User: The target is a Post-SET domain-containing protein from Sordariomycetes.

Target sequence: MAPIKPHWVQPSHPDIQEVIVNEAAFTTKSISKISLPPFGLFAKLEFPPCTMAPKPTYATVQMDRDKHFDLNSDLLYINHSCEPSLIFDTSSMTVIAGPKGLKPGDELTFFYPSTEWYMAQPFDCLCGAPTCRGRIAGARDMTSAQLEGMWLNRHIRDLLEERDAGLKAKQEANGTDGTDGTNGTDGTDGTGRVNGVDAAPKADPAPAPAGAQRRGPTSRELSGEMGGDTAVQV

Starting nanobody, numbered sequentially along the chain: QLQLVESGGGLVQAGGSLRLSCTASGSINFAGWFRQGPGKEREFVASISSSGSSTYYVDSVKGRFTISRDNAKNTLYLQMNSLKSEDTAVYYCAALPITTDSPGTHWGKGTRVTVSS

In silico complex, binder last:
């Protein structure tokens, strides 16, 4: 798997961001070139170069319940961390420093579930933080414990509240007479948890060609189609 | 609209202590204290995670200042010990809201701290 081919002029943010490519490991990361206090402005998400995206892809960021946009810049190379250095605030369309602030040389990261409701390709986080949340998916598929303490965009907080209210309503209804549906649901039978493996029938799972052993997934490829819309909303 | 109101500023002699409070009108996530001395730009002092489990400080106040929070009261604190004349400033509370529709970082109007020698 190779990184995407940028259609923009690189570097796109030469005064604030350096992208480092490790070709041997097939990874990329972004490094801050500036200092910021906590909550200081790193970048504005302006249109252009950002463009509205009709469907989510691995290159999009979710900005609202059912809206996604393409970054169209090196900001795309900002990886996930469970102890992120940045916050993508889609209500103000800004990227700001988190509570630790930034220093030159710090890795630029954000918490992907803070914008993404559904991700086509969940991954095991390698951020190394003591607070690492383990397997990272869209917020839809993360537990309250995994999300505790994280800053989340408004659309994510609203969707979580709706999901949790719906689950409680279903549990209360099932408690009264789930016998009707139970025959059908035992098809998910003790496996009501998908073992996390076979999901995603509608997402286009690009099969990785097995040609290159050292071509393990890049950081962007590991984030997959993190811009999943509320789509499993169908 | 999230409101942040600082209190506890005042005049104190060098070596003294002061405790600042910041009360928010709603729930807050990441928060911090900033200060602006006369003729200077606003500078970072201390910040804290939403649970209070992680805290960060500018080097000049480490070991002297302690940031804390009481989420049940939507209140942020700054305990300032061993105060020096260079700590003289207007101190501002800043926070990211949890529940408000207002985007971005919210700021209080500040509380003045004067450290006399």
């Amino acid at each position: 798997m190779a990184p995407i081919k940028p259609h923009w002029v690189q570097p796109s943010h030469p005064d604030i961001q350096e992208v480092i490519v490790n070709e041997a490991a097939f990874t990329t990361k972004s490094i801050s070139k500036i200092s910021l206090p906590p909550f200081g402005l790193f970048a504005k998400l302006e249109f252009p170069p950002c463009t509205m995206a009709p469907k989510p892809t691995y290159a999009t960021v979710q900005m609202d319940r059912d809206k996604h946009f393409d970054l169209n810049s090196d900001l795309l190379y900002i990886n996930h961390s469970c102890e992120p250095s940045l916050i993508f605030d889609t209500s103000s369309m800004t990227v700001i420093a988190g509570p630790k602030g930034l220093k030159p040389g710090d890795e630029l990261t954000f918490f992907y579930p803070s914008t993404e409701w559904y991700m086509a390709q969940p991954f095991d986080c390698l951020c190394g933080a003591p607070t690492c949340r383990g397997r990272i998916a869209g917020a839809r598929d993360m537990t309250s414990a995994q999300l505790e303490g994280m800053w989340l965009n408004r659309h994510i907080r609203d969707l979580l509240e709706e999901r949790d209210a719906g689950l409680k309503a279903k549990q209360e209804a099932n408690g009264t007479d789930g016998t009707d549906g139970t025959n059908g649901t035992d098809g998910t039978d003790g496996t009501g948890r998908v073992n996390g493996v076979d999901a995603a029938p509608k997402a286009d799972p690009a099969p990785a060609p097995a040609g290159a052993q050292r071509r393990g997934p890049t950081s962007r490829e590991l984030s997959g189609e993190m811009g999943g819309d509320t789509a499993v909303q169908v | 609209q999230l409101q942040l109101v600082e209190s506890g500023g005042g005049l104190v002699q060098a070596g003294g202590s002061l405790r600042l409070s910041c009360t928010a009108s709603g729930s807050i996530n990441f928060a911090g204290w900033f200060r602006q001395g006369p003729g200077k730009e606003r500078e970072f002092v201390a910040s804290i995670s939403s649970s209070g489990s992680s805290t960060y400080y500018v080097d000049s106040v480490k070991g002297r200042f302690t940031i804390s929070r009481d989420n049940a009261k939507n209140t942020l604190y700054l305990q300032m010990n061993s105060l020096k004349s260079e700590d003289t400033a207007v101190y501002y509370c800043a926070a990211l809201p949890i529940t408000t529709d207002s985007p971005g970082t919210h700021w209080g109007k500040g509380t003045r701290v004067t450290v006399s020698s």

Model: All structures and changes in binding here are computed, not measured.

User: What do the nanobody swaps A31P and I98L do?

Model: They are predicted to destabilize the complex greatly. Binder Ala31 only grazes target Phe39, while the Ile98 backbone hydrogen-bonds to target Arg157. The variant has no reliable placement. Leucine could make the same backbone bond, so proline distorting the chain is a plausible but unisolated cause.

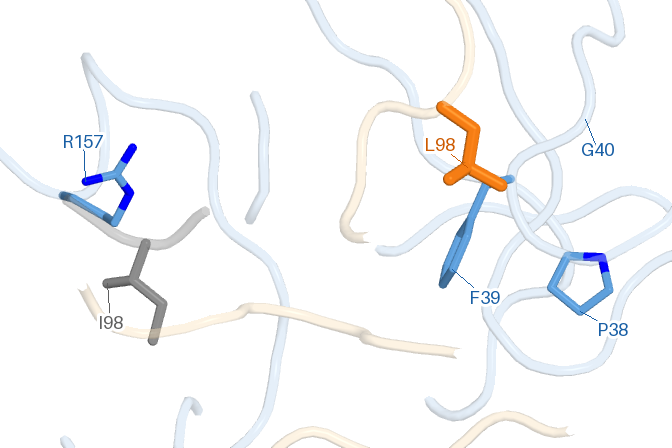
I98L overlaid on the starting pose, old side chain gray and new orange, with target Phe39 and Arg157 in blue. Dashes in these pictures mark polar contacts in a single prediction; some don't hold up in repeat predictions, and the text doesn't count them.

User: And T100D with G104K?

Model: The modelled interaction gets weaker. Binder Thr100 brushes target Arg154, and the Gly104 backbone hydrogen-bonds to target Asp89. Both new charges look complementary, but the variant's pose is uncertain, so contacts cannot explain the loss.

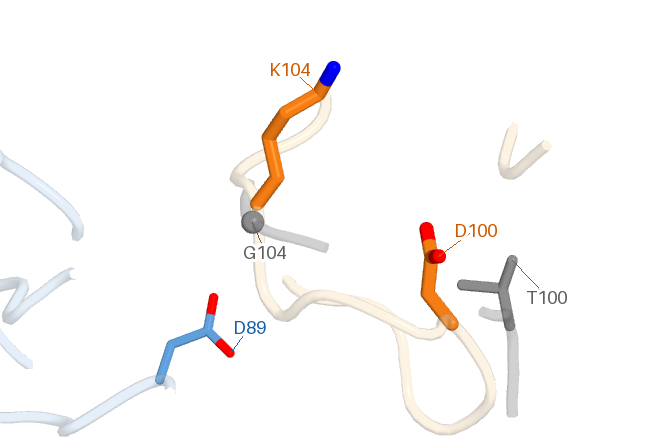
T100D and G104K with target Asp89.

User: How about F30L and P103L?

Model: The calculation strongly disfavors them. Binder Phe30 nestles against target Phe39, Ile87, Pro99 and Trp151, while Pro103 rests on target Ser91 and Ser92. No dependable pose emerges; leucine may cover the hydrophobic patch less well than a ring.

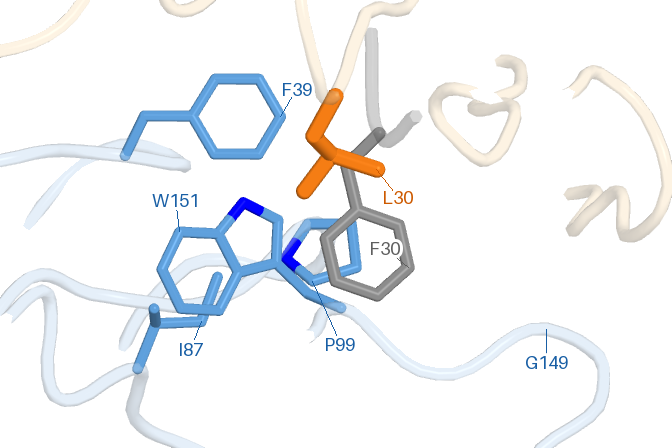
F30L with target Phe39, Ile87, Pro99 and Trp151.

User: What happens with N29I and G32I?

Model: This variant is predicted to bind far worse. Binder Asn29 hydrogen-bonds to the target's Met150 backbone and leans on its Trp151; Gly32 skims target Phe39. The new contacts are unclear, but isoleucine lacks asparagine's polar amide and may need more room than glycine leaves.

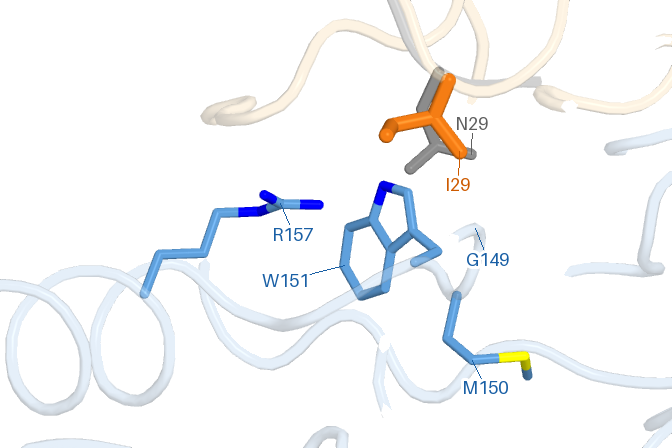
N29I with target Met150 and Trp151.

User: And A31P paired with L96M?

Model: The modelled interaction gets much weaker. Binder Leu96 sits against target Phe39, Ile96 and Trp151, whereas the variant cannot be placed reliably. Proline at 31 is again a suspect, though flexible methionine might also fit less snugly.

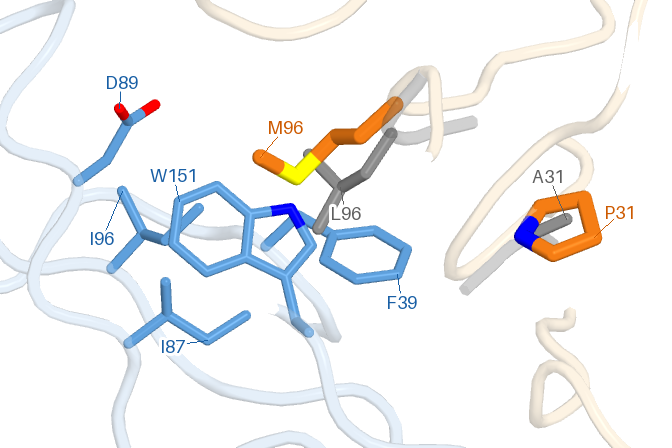
L96M and A31P with target Phe39, Ile96 and Trp151.

User: What about G32R and A94T?

Model: They are predicted to destabilize the complex severely. Binder Gly32 and Ala94 both lightly touch target Phe39. Larger, polar side chains may crowd that ring, although there is no trustworthy pose to confirm it.

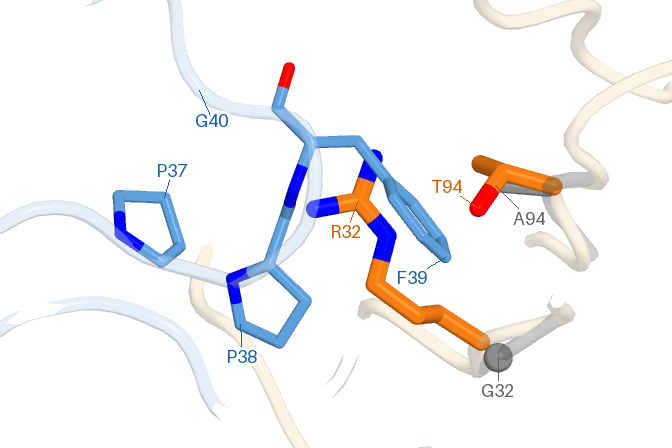
G32R and A94T overlaid on the starting pose, with target Pro38 and Phe39.

User: How do N29M and S47L fare?

Model: They are heavily disfavored by the calculation, so the start remains the incumbent. Binder Ser47 lies against target Pro38 and Pro99 and hydrogen-bonds to the latter's backbone. The variant's position is unresolved; making both 29 and 47 nonpolar may cost their bonds to the target backbone.

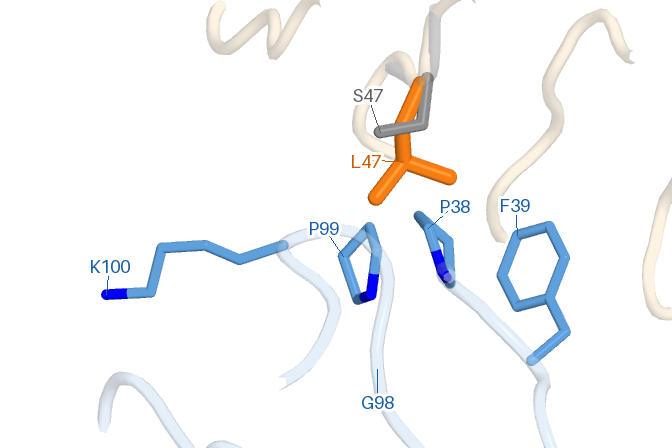
S47L overlaid on the starting pose, with target Pro38 and Pro99.

User: What about F30Y with I98Q?

Model: This variant is predicted to bind far better and becomes the incumbent. Binder Tyr30 keeps phenylalanine's hydrophobic partners, and Gln98 keeps the backbone bond to target Arg157. Elsewhere, binder Ser50 now presses against target Gly149, and the binder's Pro97 backbone hydrogen-bonds to target Trp151. Keeping the ring while adding polarity may let the loops settle closer, but neither swap can be credited alone.

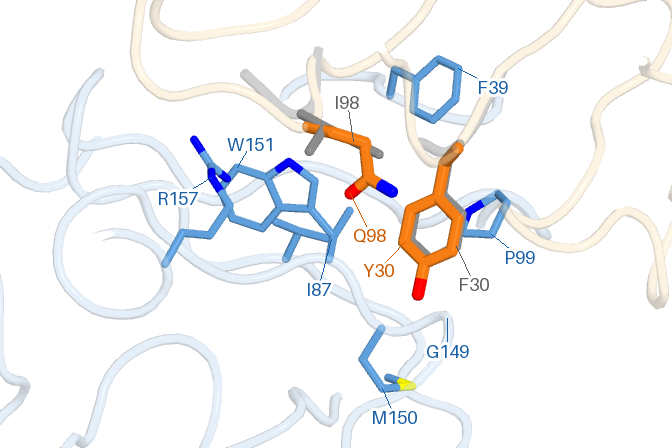
F30Y and I98Q with target Phe39, Trp151 and Arg157.

User: And N29G with Q98Y?

Model: The modelled interaction gets far weaker. Binder Gly29 loses asparagine's hold on target Met150 and Trp151. Tyr98 lies against target Trp151 and Arg157 but lacks the backbone bond. Binder Pro97 also loses its bond, and Ala94 and Leu96 leave target Phe39, suggesting that the bulky ring displaces the loop.

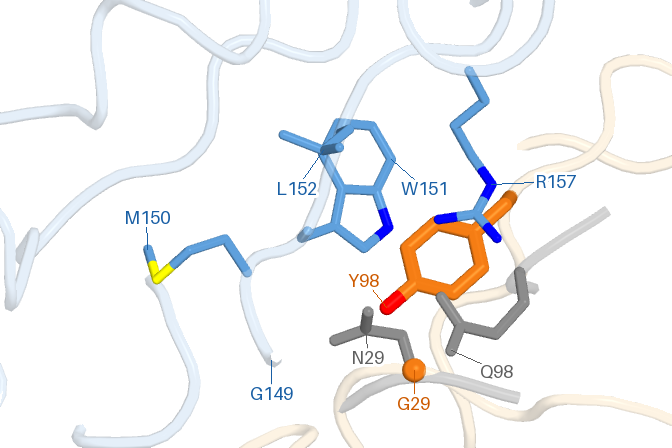
Q98Y and N29G with target Met150, Trp151 and Arg157.

User: What does a round with Y30K and P103Q give?

Model: Much worse predicted binding, with no settled pose. Lysine replaces the binder ring that covers the patch around target Phe39 and Trp151, where a charge is probably unwelcome. The share due to P103Q is unknown.

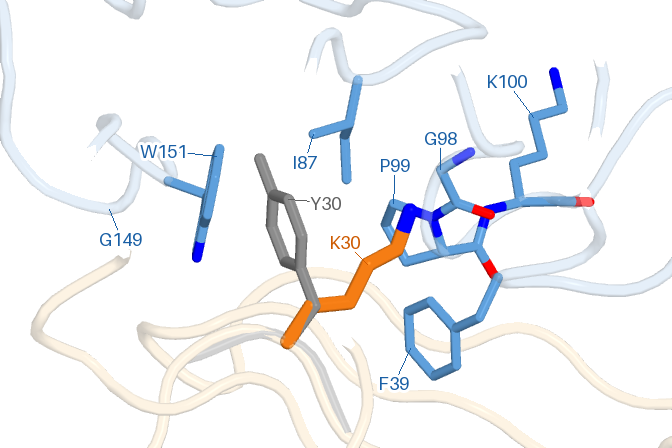
Y30K overlaid on the incumbent's pose, with target Phe39, Ile87 and Trp151.

User: How about A94Y and L96W?

Model: The calculation sharply disfavors them. In the incumbent, Ala94 and Leu96 both meet target Phe39, and Leu96 also reaches target Trp151. The variant's geometry is uncertain, but two large aromatics may overfill this space.

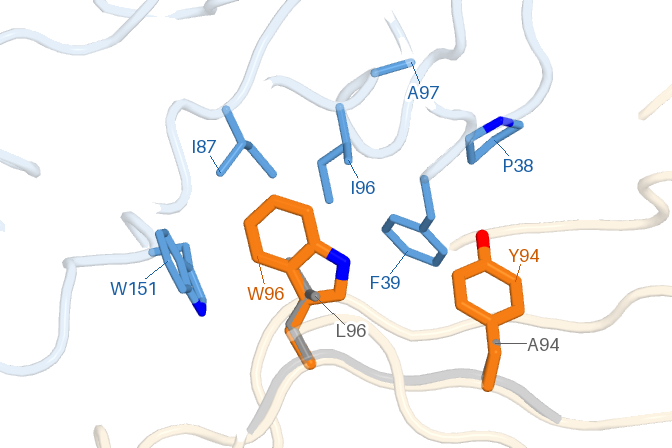
L96W and A94Y overlaid on the incumbent's pose, with target Phe39 and Trp151.

User: And G104T with T105V?

Model: They are predicted to stabilize the complex, and both join the incumbent. Where binder Gly104 offers only a backbone bond to target Asp89, Thr104 hydrogen-bonds to it and fits against both it and target Trp151. Val105 keeps threonine's contact with target Phe39, and being nonpolar may suit that ring better. Binder Asn29 gains a bond to the target's Gly149 backbone, while Pro103 leaves target Ser91.

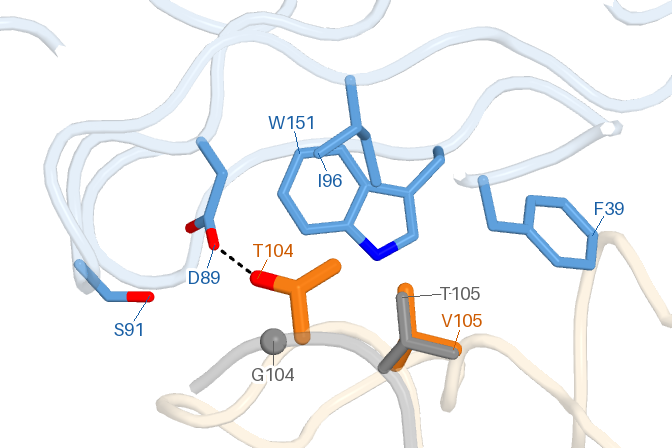
G104T and T105V with target Phe39, Asp89 and Trp151.

User: What do Y30V and S53W do?

Model: The modelled interaction becomes much weaker, with no credible pose. Valine is probably too short to replace binder Tyr30 across the hydrophobic patch. Binder Ser53 has no consistent target contact, though tryptophan there could do its own harm.

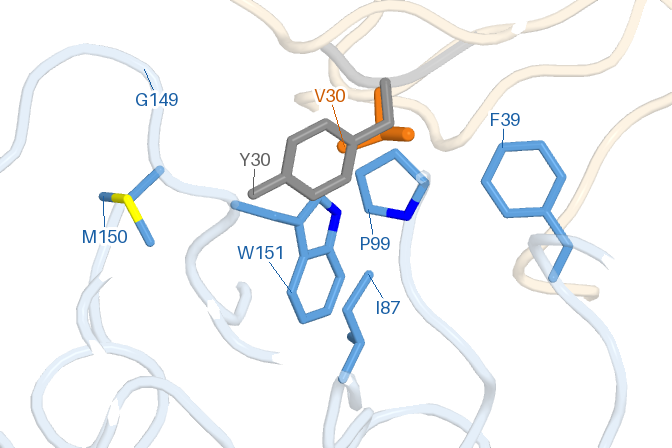
Y30V with target Phe39, Ile87, Pro99 and Trp151.

User: How do T99V and P103S fare?

Model: They are favored by the calculation and carried forward. Binder Thr99 only brushes target Arg157, whereas Val99 rests against target Arg154, perhaps along its nonpolar stem. Binder position 103 has no lasting contact before or after. Binder Thr104 gains a bond to target Ser92 and contact with target Ile96, and Ser47 settles against target Pro99. These gains apparently outweigh losing the binder's Asp101 salt bridge to Arg154, its Asn29 bond to Gly149 and its Ala94 contact with Phe39.

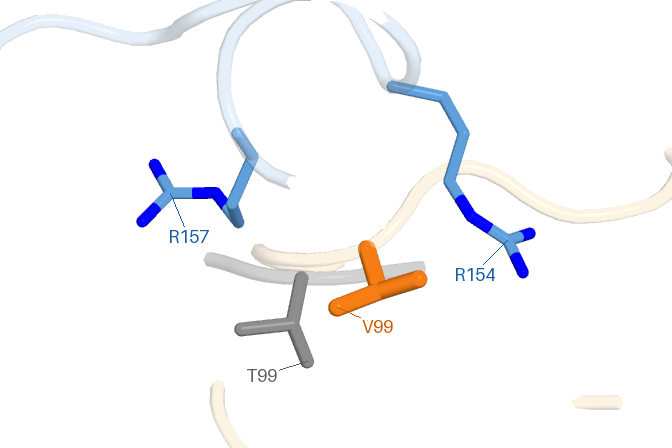
T99V with target Arg154 and Arg157.

User: Which design is best overall?

Model: The one carrying F30Y, I98Q, T99V, P103S, G104T and T105V. It is predicted to bind far better than the start, with a confidently modelled interface.

Its sequence: QLQLVESGGGLVQAGGSLRLSCTASGSINYAGWFRQGPGKEREFVASISSSGSSTYYVDSVKGRFTISRDNAKNTLYLQMNSLKSEDTAVYYCAALPQVTDSSTVHWGKGTRVTVSS

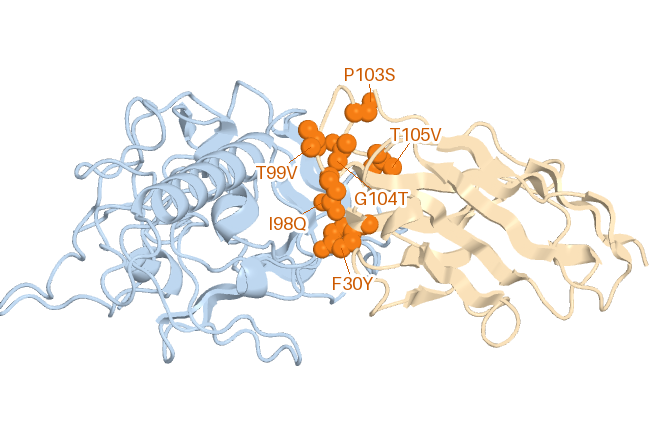
The final complex, target pale blue and binder pale orange, with side chains that differ from the start as orange spheres.

User: What does this target want from a binder?

Model: The predictions favor covering target Phe39 and Trp151 with a binder aromatic at 30 and moderate aliphatic side chains at 96 and 105. Binder Phe34, Phe44 and Tyr56 extend that cover around target Pro38, Phe39 and Pro99. Compact polar residues supply hydrogen bonds: binder Asn29 and Ser47 to the target backbone, and Thr104 to target Asp89 and Ser92. Binder Gln98 and Val99 suit target Arg157 and Arg154, respectively.

Because the swaps come in pairs, individual preferences are inferences. The predictions argue against losing the binder's ring at 30, removing the amide at 29, putting proline at 31 or lysine at 104, and adding bulk at 32, 47, 94, 96 or 98.